# Exploring a minibinder for an Aquimarina phosphopantetheinyl transferase

The target is a 4'-phosphopantetheinyl transferase family protein from Aquimarina, or possibly one domain of it, and the binder is a 71-residue miniprotein.

Target sequence: MIGNDIVDLRLARYESDWQRKGWLQKICTKAEQYHILNAENPELLVWEYWSRKEATYKAHQRRFPFKPKYNPVDYECVKNRVNIEGFSYVTKTQCTQDWVYSIASIVPVKYTSLVLDDYELARKGLVRFVSETFSVDPTQVSIFKDTYRIPHLIINSVIKDLNFSITNHGLFSAFIIDL

Starting binder: MLLIGLKVALELFDERIERRRRDGDDDDAPVKVILSVHRSDDDDDDIIVEIVLRKNGEVDIPIVINGTLSN

The predicted pose of the binder on its target:
């Protein structure tokens, strides 16, 4: 089970005033707040923690697809892991000047991931990646969301049990697939 | 898998350049593609490939491919 989340840093700054009273307490644990306030770049660490929790929520929801509650403070970032309800997920985060990208999985997995500078390109990229990997025409690859809003790949009209995730924010999108 | 990921990334980039040209964005300045390959900071089998575009000497937003080495 795998999840991802991308944060467009410019858009996040426009959308969120993370410094407003109560924001950090609603999102972050006390330990995380301490680390943010003592960081060289507090804003960047806020969005790192945010993206790690969002990626972990997506991986966790795929394991437990019935309507899971998402309360970010319940997700605890400790080193490279995020802990939720007795479960622990391995996370990896990459940052540029323009975005923060996190992935989460229950165990270390082999994967391929693309981060793209277009809001809509990750879906197209995943379809092409799957098309090339399985040697099928791209028109035979599609994505369907079930009643829990969990996406599934359909290849040659058959639902395939593949672990993947798509995310977008602002100018960016990304996919990850454990291939 | 990383090679398939790279092929897909370059195809999508090429299509974006073609779309800009059709939409009346007539800057014909040459674009150079720079590939940077390095290992992930956490020193497992993760490979990071950054595709950096240069146009008129300026660096555009990079396209990043992450993946594990295949055994």
């Amino acid at each position: 089970m795998i999840g991802n989340d991308i944060v467009d840093l410019r858009l996040a700054r426009y959308e969120s005033d993370w410094q407003r009273k109560g924001w950090l307490q609603k999102i972050c644990t006390k330990a995380e707040q301490y680390h943010i306030l003592n960081a060289e770049n507090p804003e960047l660490l806020v969005w790192e923690y945010w993206s790690r929790k969002e990626a972990t929520y997506k991986a966790h929801q795929r394991r437990f697809p019935f309507k899971p509650k998402y309360n970010p403070v319940d997700y605890e970032c400790v080193k490279n892991r995020v802990n939720i309800e007795g479960f622990s997920y391995v996370t990896k985060t990459q940052c540029t000047q323009d975005w923060v990208y996190s992935i989460a999985s229950i165990v270390p997995v082999k994967y391929t991931s693309l981060v793209l500078d277009d809001y809509e390109l990750a879906r197209k990229g995943l379809v092409r990646f799957v098309s090339e990997t399985f040697s099928v025409d791209p028109t035979q690859v599609s994505i369907f969301k079930d009643t829990y809003r969990i996406p599934h790949l359909i290849i040659n009209s058959v639902i395939k049990d593949l672990n993947f995730s798509i995310t977008n924010h602002g100018l960016f999108s990304a996919f990850i697939i454990d291939l | 898998m990383l090679l398939i990921g790279l092929k897909v990334a370059l195809e999508l980039f090429d299509e974006r350049i073609e779309r800009r040209r059709r939409d009346g964005d007539d800057d014909d300045a040459p674009v150079k593609v720079i590939l940077s390959v390095h290992r992930s900071d956490d020193d497992d089998d993760d490979i990071i490939v950054e595709i950096v575009l240069r146009k008129n000497g300026e660096v555009d937003i990079p396209i990043v491919i992450n993946g594990t080495l295949s055994n």

The site combines a target strand, Tyr111 to Leu116, with a helix carrying Leu121, Lys124, Gly125, Arg128 and Phe129. The loop between them holds Asp117 and Asp118. The starting binder lays its first helix against the target helix and its fourth strand alongside the target strand.

Every structure and binding effect described here comes from computation, with no experiment behind it. Each variant is built on the current lead, the best design so far, and compared with it.

## Glutamate in place of Asp46

Asp46, in the binder's second strand, forms a salt bridge with target Lys92 and rests against target Tyr111. Versus the starting design, the glutamate variant is predicted to be an equally good binder. The longer acid keeps both contacts and adds a hydrogen bond to Tyr111, to no evident benefit, so the lead stands.

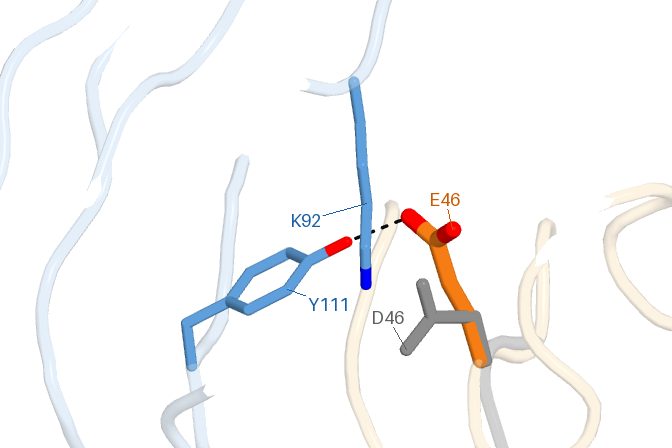
Glutamate in place of Asp46 beside target Lys92 and Tyr111, with the old side chain gray, the new one orange and target residues blue. Dashes in these pictures mark polar contacts in a single prediction; some don't hold up in repeat predictions, and the text doesn't count them.

## Tyrosine in place of Ile63, leucine in place of Gly67

Ile63, in the fourth strand, grazes target Val115, while the loop residue Gly67 brushes target Tyr111 and Thr112. Predicted affinity holds level with the current lead. The binder shifts, bringing Leu67 against target Leu114 and Tyr63 just within reach of target Asp117. This arrangement appears no better, and the pair is not kept.

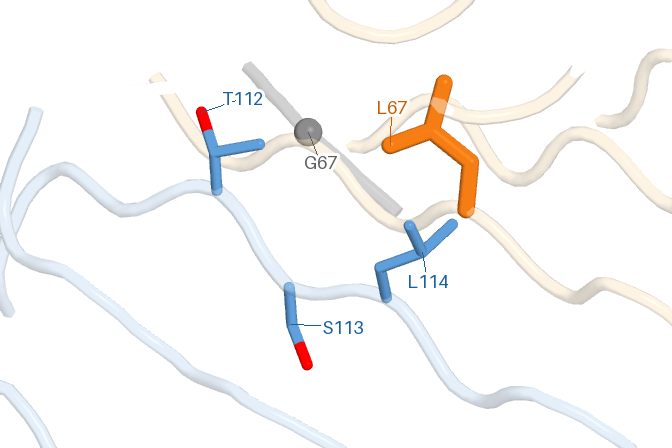
Leucine in place of Gly67 near target Thr112, Ser113 and Leu114, with the old binder laid onto the new pose.

## Methionine in place of Val8

Val8, in the first helix, nestles against target Gly125, Arg128 and Phe129. Carrying methionine, the binder is expected to bind worse than the current lead. No reliable pose emerges. Glycine's lack of a side chain lets helices approach closely, and that space may suit compact valine better than a longer residue.

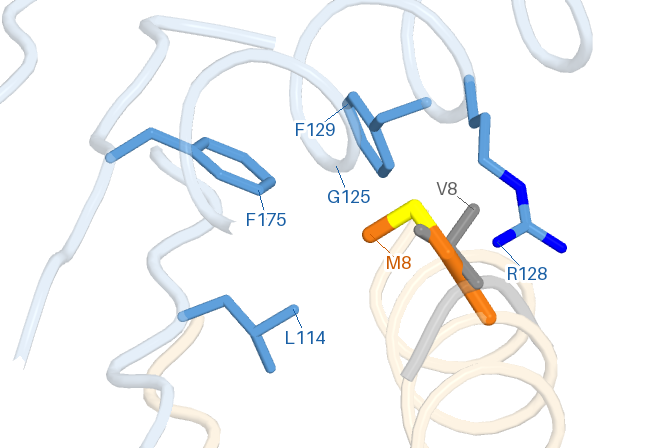
Methionine in place of Val8 among target Leu114, Gly125, Arg128 and Phe129.

## Tyrosine in place of Glu15

Further along the helix, Glu15 forms salt bridges with target Lys124 and Arg128. The predicted outcome for tyrosine is a loss of affinity. The binder's placement becomes uncertain, plausibly because a neutral ring cannot replace an acid between two positive charges.

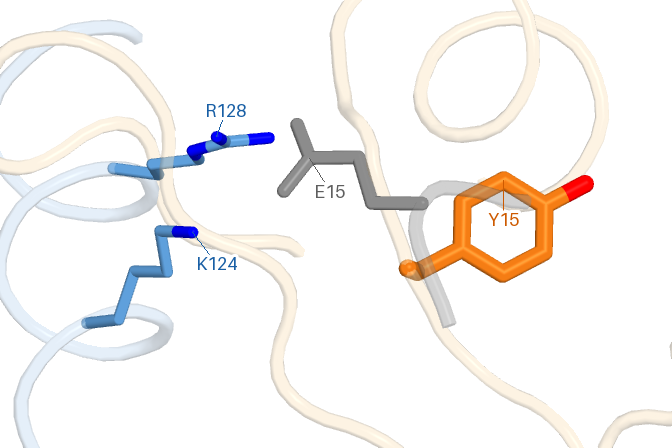
Tyrosine in place of Glu15 near target Lys124 and Arg128, laid onto the earlier design's pose.

## Glutamate in place of Ala9

Ala9, also in the first helix, touches target Leu114. With glutamate here, the modelled variant binds the target worse. There is no dependable structure to inspect, but pressing a charge against a leucine would probably cost the acid its water without supplying a partner.

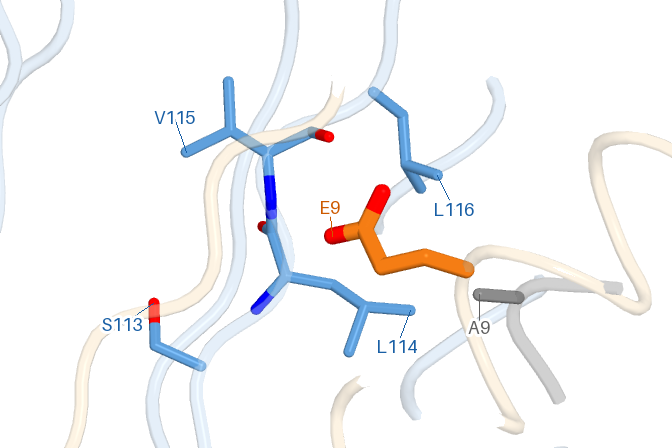
Glutamate in place of Ala9 near target Leu114, Val115 and Leu116, laid onto the earlier design's pose.

## Lysine in place of Ala29

Ala29 lies in the acidic loop before the first strand and has no lasting contact with the target. When lysine is introduced, the predicted complex is much tighter, and this variant becomes the current lead.

Lys29 has no steady partner either, so its own contacts do not explain the gain. Elsewhere, binder Glu15 meets target Leu121, binder Arg16 switches its salt bridge from target Asp117 to Asp118, and binder Ala9 leaves target Leu114. Binder Lys32 forms a backbone hydrogen bond with Asp117, and the first strand now runs along the target strand. The lysine may act indirectly by favoring this arrangement.

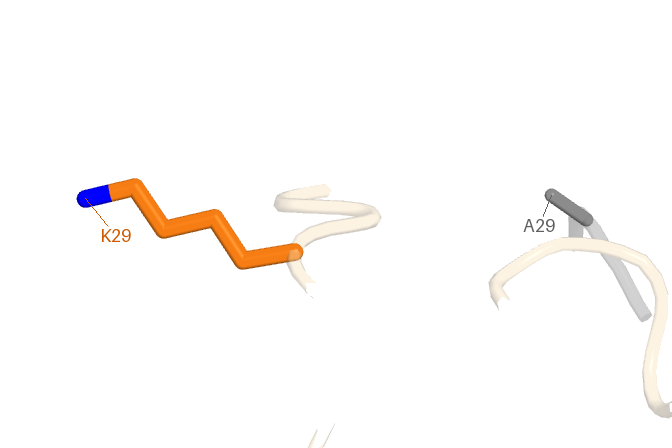
Lysine in place of Ala29, with the old binder laid onto the new pose and no target residue close enough to draw.

## Methionine in place of Lys7, valine in place of Arg16

In the first helix, Lys7 pairs with target Glu132, while Arg16 pairs with target Asp118 and hydrogen-bonds to the backbone of target Asp117. Versus the current lead, this variant probably binds equally well. Met7 still leans on Glu132, and Val16 only skims Asp117, Asp118 and target Leu121. Both salt bridges look dispensable, perhaps because water competes for them. The lead is unchanged.

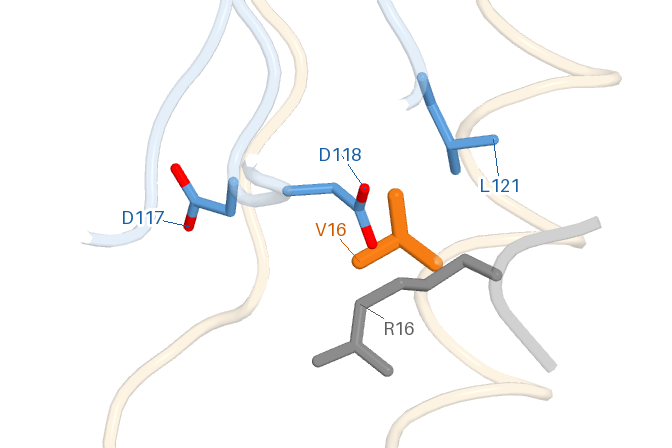
Valine in place of Arg16 near target Asp117, Asp118 and Leu121.

## Glutamate in place of Arg19, asparagine in place of Leu69

Arg19, in the first helix, forms salt bridges with target Asp118 and Glu120, whereas the loop residue Leu69 has no regular partner. Predicted affinity falls far below that of the current lead. Glu19 puts a negative charge beside Asp118, and Asn69 finds no stable contact. Repulsion is a likely contributor, although the two substitutions cannot be separated.

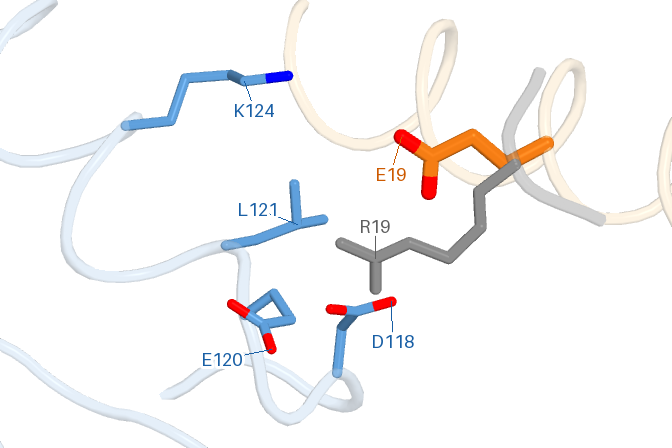
Glutamate in place of Arg19 near target Asp118, Glu120, Leu121 and Lys124.

## Glutamate in place of Val33

Val33, in the first strand, sits against target Leu114 and Leu116. Carrying glutamate, the binder is predicted to bind far worse. The model cannot place it with confidence, which fits a charged group intruding on a hydrophobic patch.

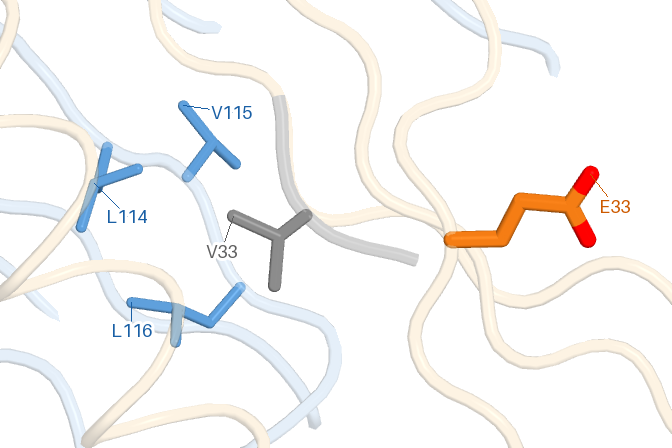
Glutamate in place of Val33 near target Leu114, Val115 and Leu116, laid onto the earlier design's pose.

## Aspartate in place of Ser70

Ser70, in the binder's tail, lightly touches target Thr93 and Gln94. The computed outcome for aspartate is a large loss of affinity. No trustworthy pose results, and such faint original contacts do not explain so large an effect.

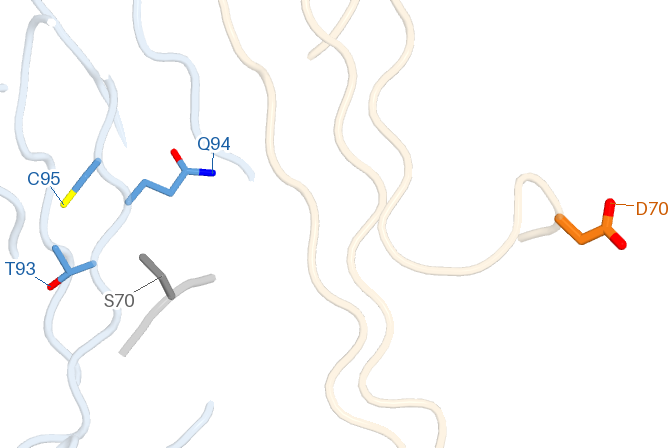
Aspartate in place of Ser70 near target Thr93, Gln94 and Cys95, laid onto the earlier design's pose.

## Glutamine in place of His38, isoleucine in place of Ser70

His38, in the first strand, lies against target Tyr111 and hydrogen-bonds with it backbone to backbone, while Ser70 skims target Thr93 and Gln94. This variant is expected to bind about the same as the current lead, and it is not kept.

Gln38 preserves the Tyr111 contacts, touches target Lys110 and hydrogen-bonds to target Lys92. Ile70 has no persistent contact. Serine thus seems inessential at position 70, which suggests the earlier loss had to do with aspartate itself.

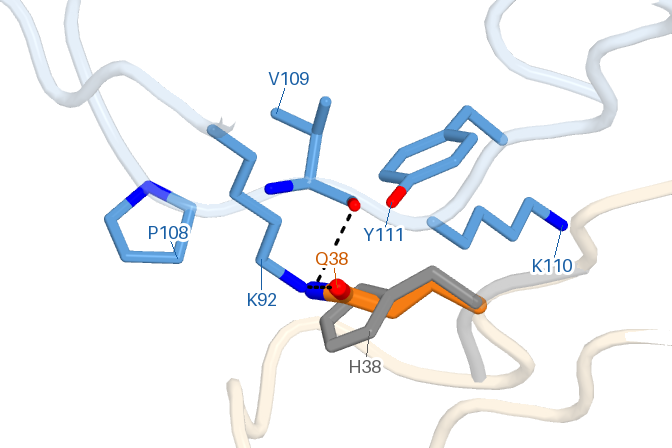
Glutamine in place of His38 near target Lys92, Lys110 and Tyr111.

## Aspartate in place of Arg19, tryptophan in place of Val37

Arg19 pairs with target Asp118 and Glu120, and Val37, in the first strand, grazes target Tyr111 and Thr112. When both are replaced, the predicted complex is weaker. Asp19 sits near the like-charged Asp118, while Trp37 makes no more than valine's glancing contacts, and binder Val33 loses touch with target Leu114. Charge reversal is again a suspect, but the bulky ring may contribute.

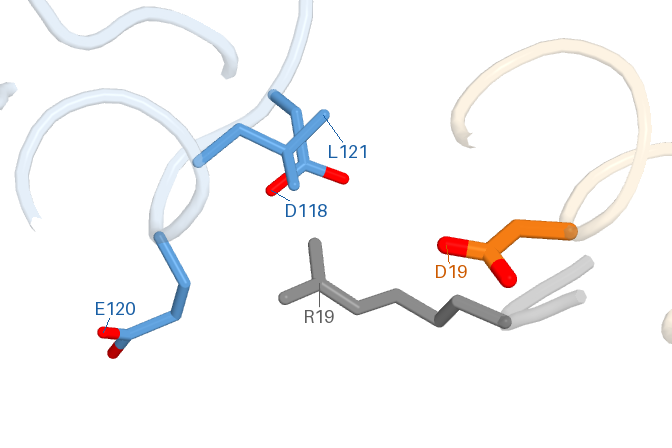
Aspartate in place of Arg19 near target Asp118, Glu120 and Leu121.

## Lysine in place of Val8, glutamate in place of Arg16

Val8 fits against target Gly125, Arg128 and Phe129, and Arg16 engages target Asp117 and Asp118. Versus the current lead, this variant is probably a much weaker binder. Its pose is unresolved, and either substitution could be responsible. Lysine brings length and charge to a snug spot beside Arg128, while glutamate, unlike the neutral valine tried at position 16, could repel the aspartates.

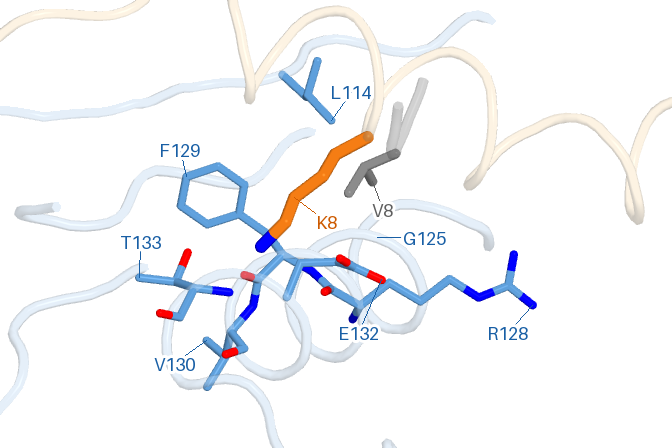
Lysine in place of Val8 near target Gly125, Arg128 and Phe129, laid onto the earlier design's pose.

## Tyrosine in place of Leu12

Leu12, in the first helix, contacts target Leu116, Lys124 and Gly125. With tyrosine, computed affinity drops sharply. The ring keeps Leu116 but turns toward target Asp118 and Leu121, hydrogen-bonding to the backbone of target Asp117. Binder Glu15 meanwhile loses its hold on target Leu121 and Arg128. Tyrosine seems too large for leucine's place, and one new hydrogen bond apparently cannot compensate.

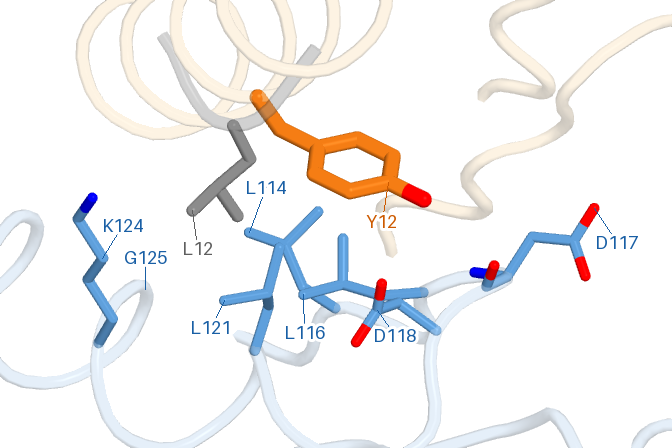
Tyrosine in place of Leu12 among target Leu116, Asp117, Asp118, Leu121, Lys124 and Gly125.

## Asparagine in place of Arg19, valine in place of Leu35

Arg19 bridges to target Asp118 and Glu120, and Leu35, in the first strand, rests on target Leu114. Carrying both substitutions, the binder is predicted to bind far worse. It has no convincing pose. Neutral asparagine would give up the salt bridges without adding repulsion, and the shorter valine may fall short of Leu114. Either could matter.

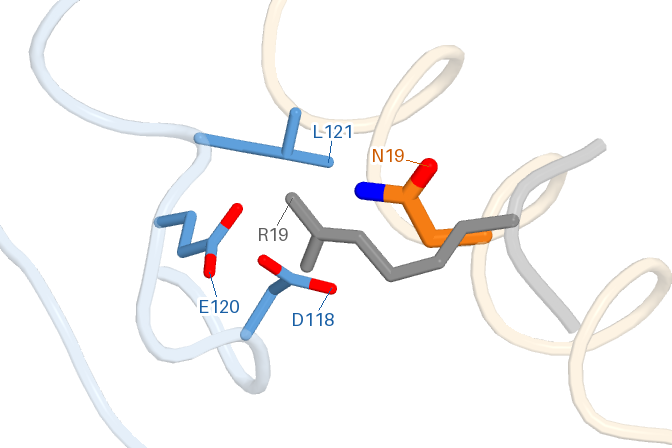
Asparagine in place of Arg19 near target Asp118, Glu120 and Leu121, laid onto the earlier design's pose.

## Glutamate in place of Leu35

Here Leu35, with its contact to target Leu114, changes alone. The predicted outcome is a large loss of affinity. The binder shifts, Glu35 has no settled partner, and binder Leu12 leaves target Gly125. As at position 33, an acid seems poorly suited to covering leucine.

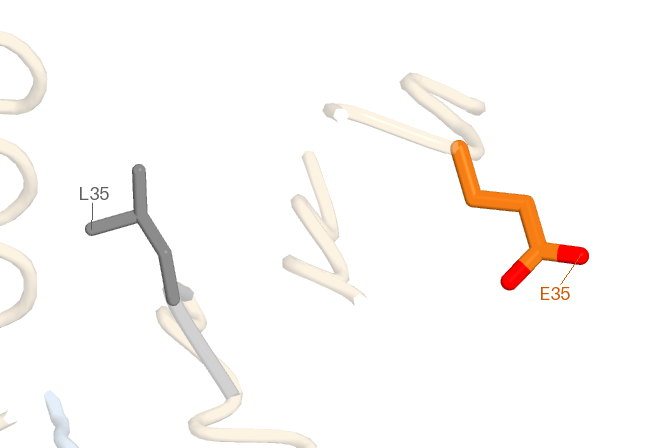
Glutamate in place of Leu35, with the old binder laid onto the new pose and no target residue close enough to draw.

## Arginine in place of Lys32, aspartate in place of Ser36

Both positions lie in the first strand. Lys32 hydrogen-bonds through its backbone to target Asp117, while Ser36 hydrogen-bonds to target Gln94 and pairs backbones with target Ser113. This variant is predicted to bind the target better, and it becomes the current lead.

Those bonds all survive. Arg32 adds a salt bridge to target Asp98, and Asp36 touches and hydrogen-bonds to target Tyr111, although binder Val33 loses contact with target Leu114. Extra polar contacts on an intact strand pairing could explain the gain, but neither substitution can be credited alone.

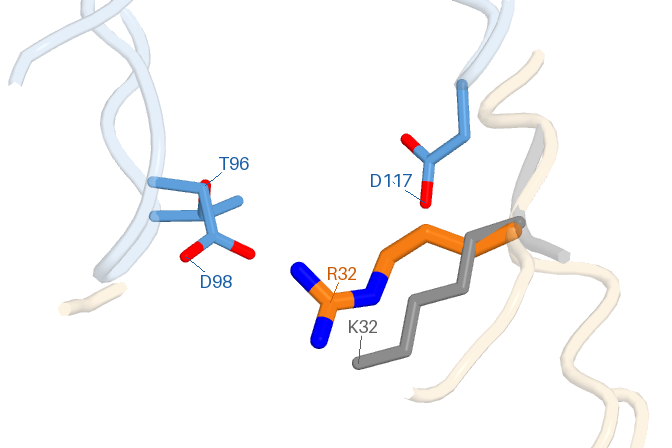
Arginine in place of Lys32 near target Thr96, Asp98 and Asp117.

## What this target wants from a binder

The best design carries lysine in place of Ala29, arginine in place of Lys32 and aspartate in place of Ser36. It has a confidently modelled interface and is predicted to bind far better than the starting design.

Final binder: MLLIGLKVALELFDERIERRRRDGDDDDKPVRVILDVHRSDDDDDDIIVEIVLRKNGEVDIPIVINGTLSN

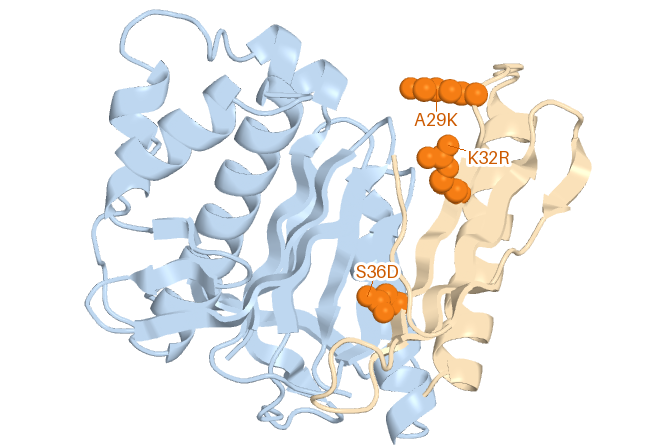
The final complex, with the target pale blue, the binder pale orange and side chains that differ from the start as orange spheres.

The predictions favor a binder strand paired with the target's backbone from Tyr111 to Asp117, alongside a helix with closely fitted hydrophobic side chains. Binder Val8 suits target Gly125 and Phe129, and binder Leu12, Val33 and Leu35 cover target Leu114 and Leu116 between them.

Around that core, they favor complementary polar groups: binder Glu15 facing target Lys124 and Arg128, and probably binder Arg19 facing target Asp118, though it was never changed alone. Arg32 and Asp36 are favored as a pair, and Lys29 for reasons that remain unclear. Binder positions 7, 16, 38 and 46 tolerate some variation.

The predictions argue against larger side chains at binder positions 8 and 12, tyrosine at 15, and acids at 33, 35 or 70, at 9 in the starting arrangement, and probably at 19.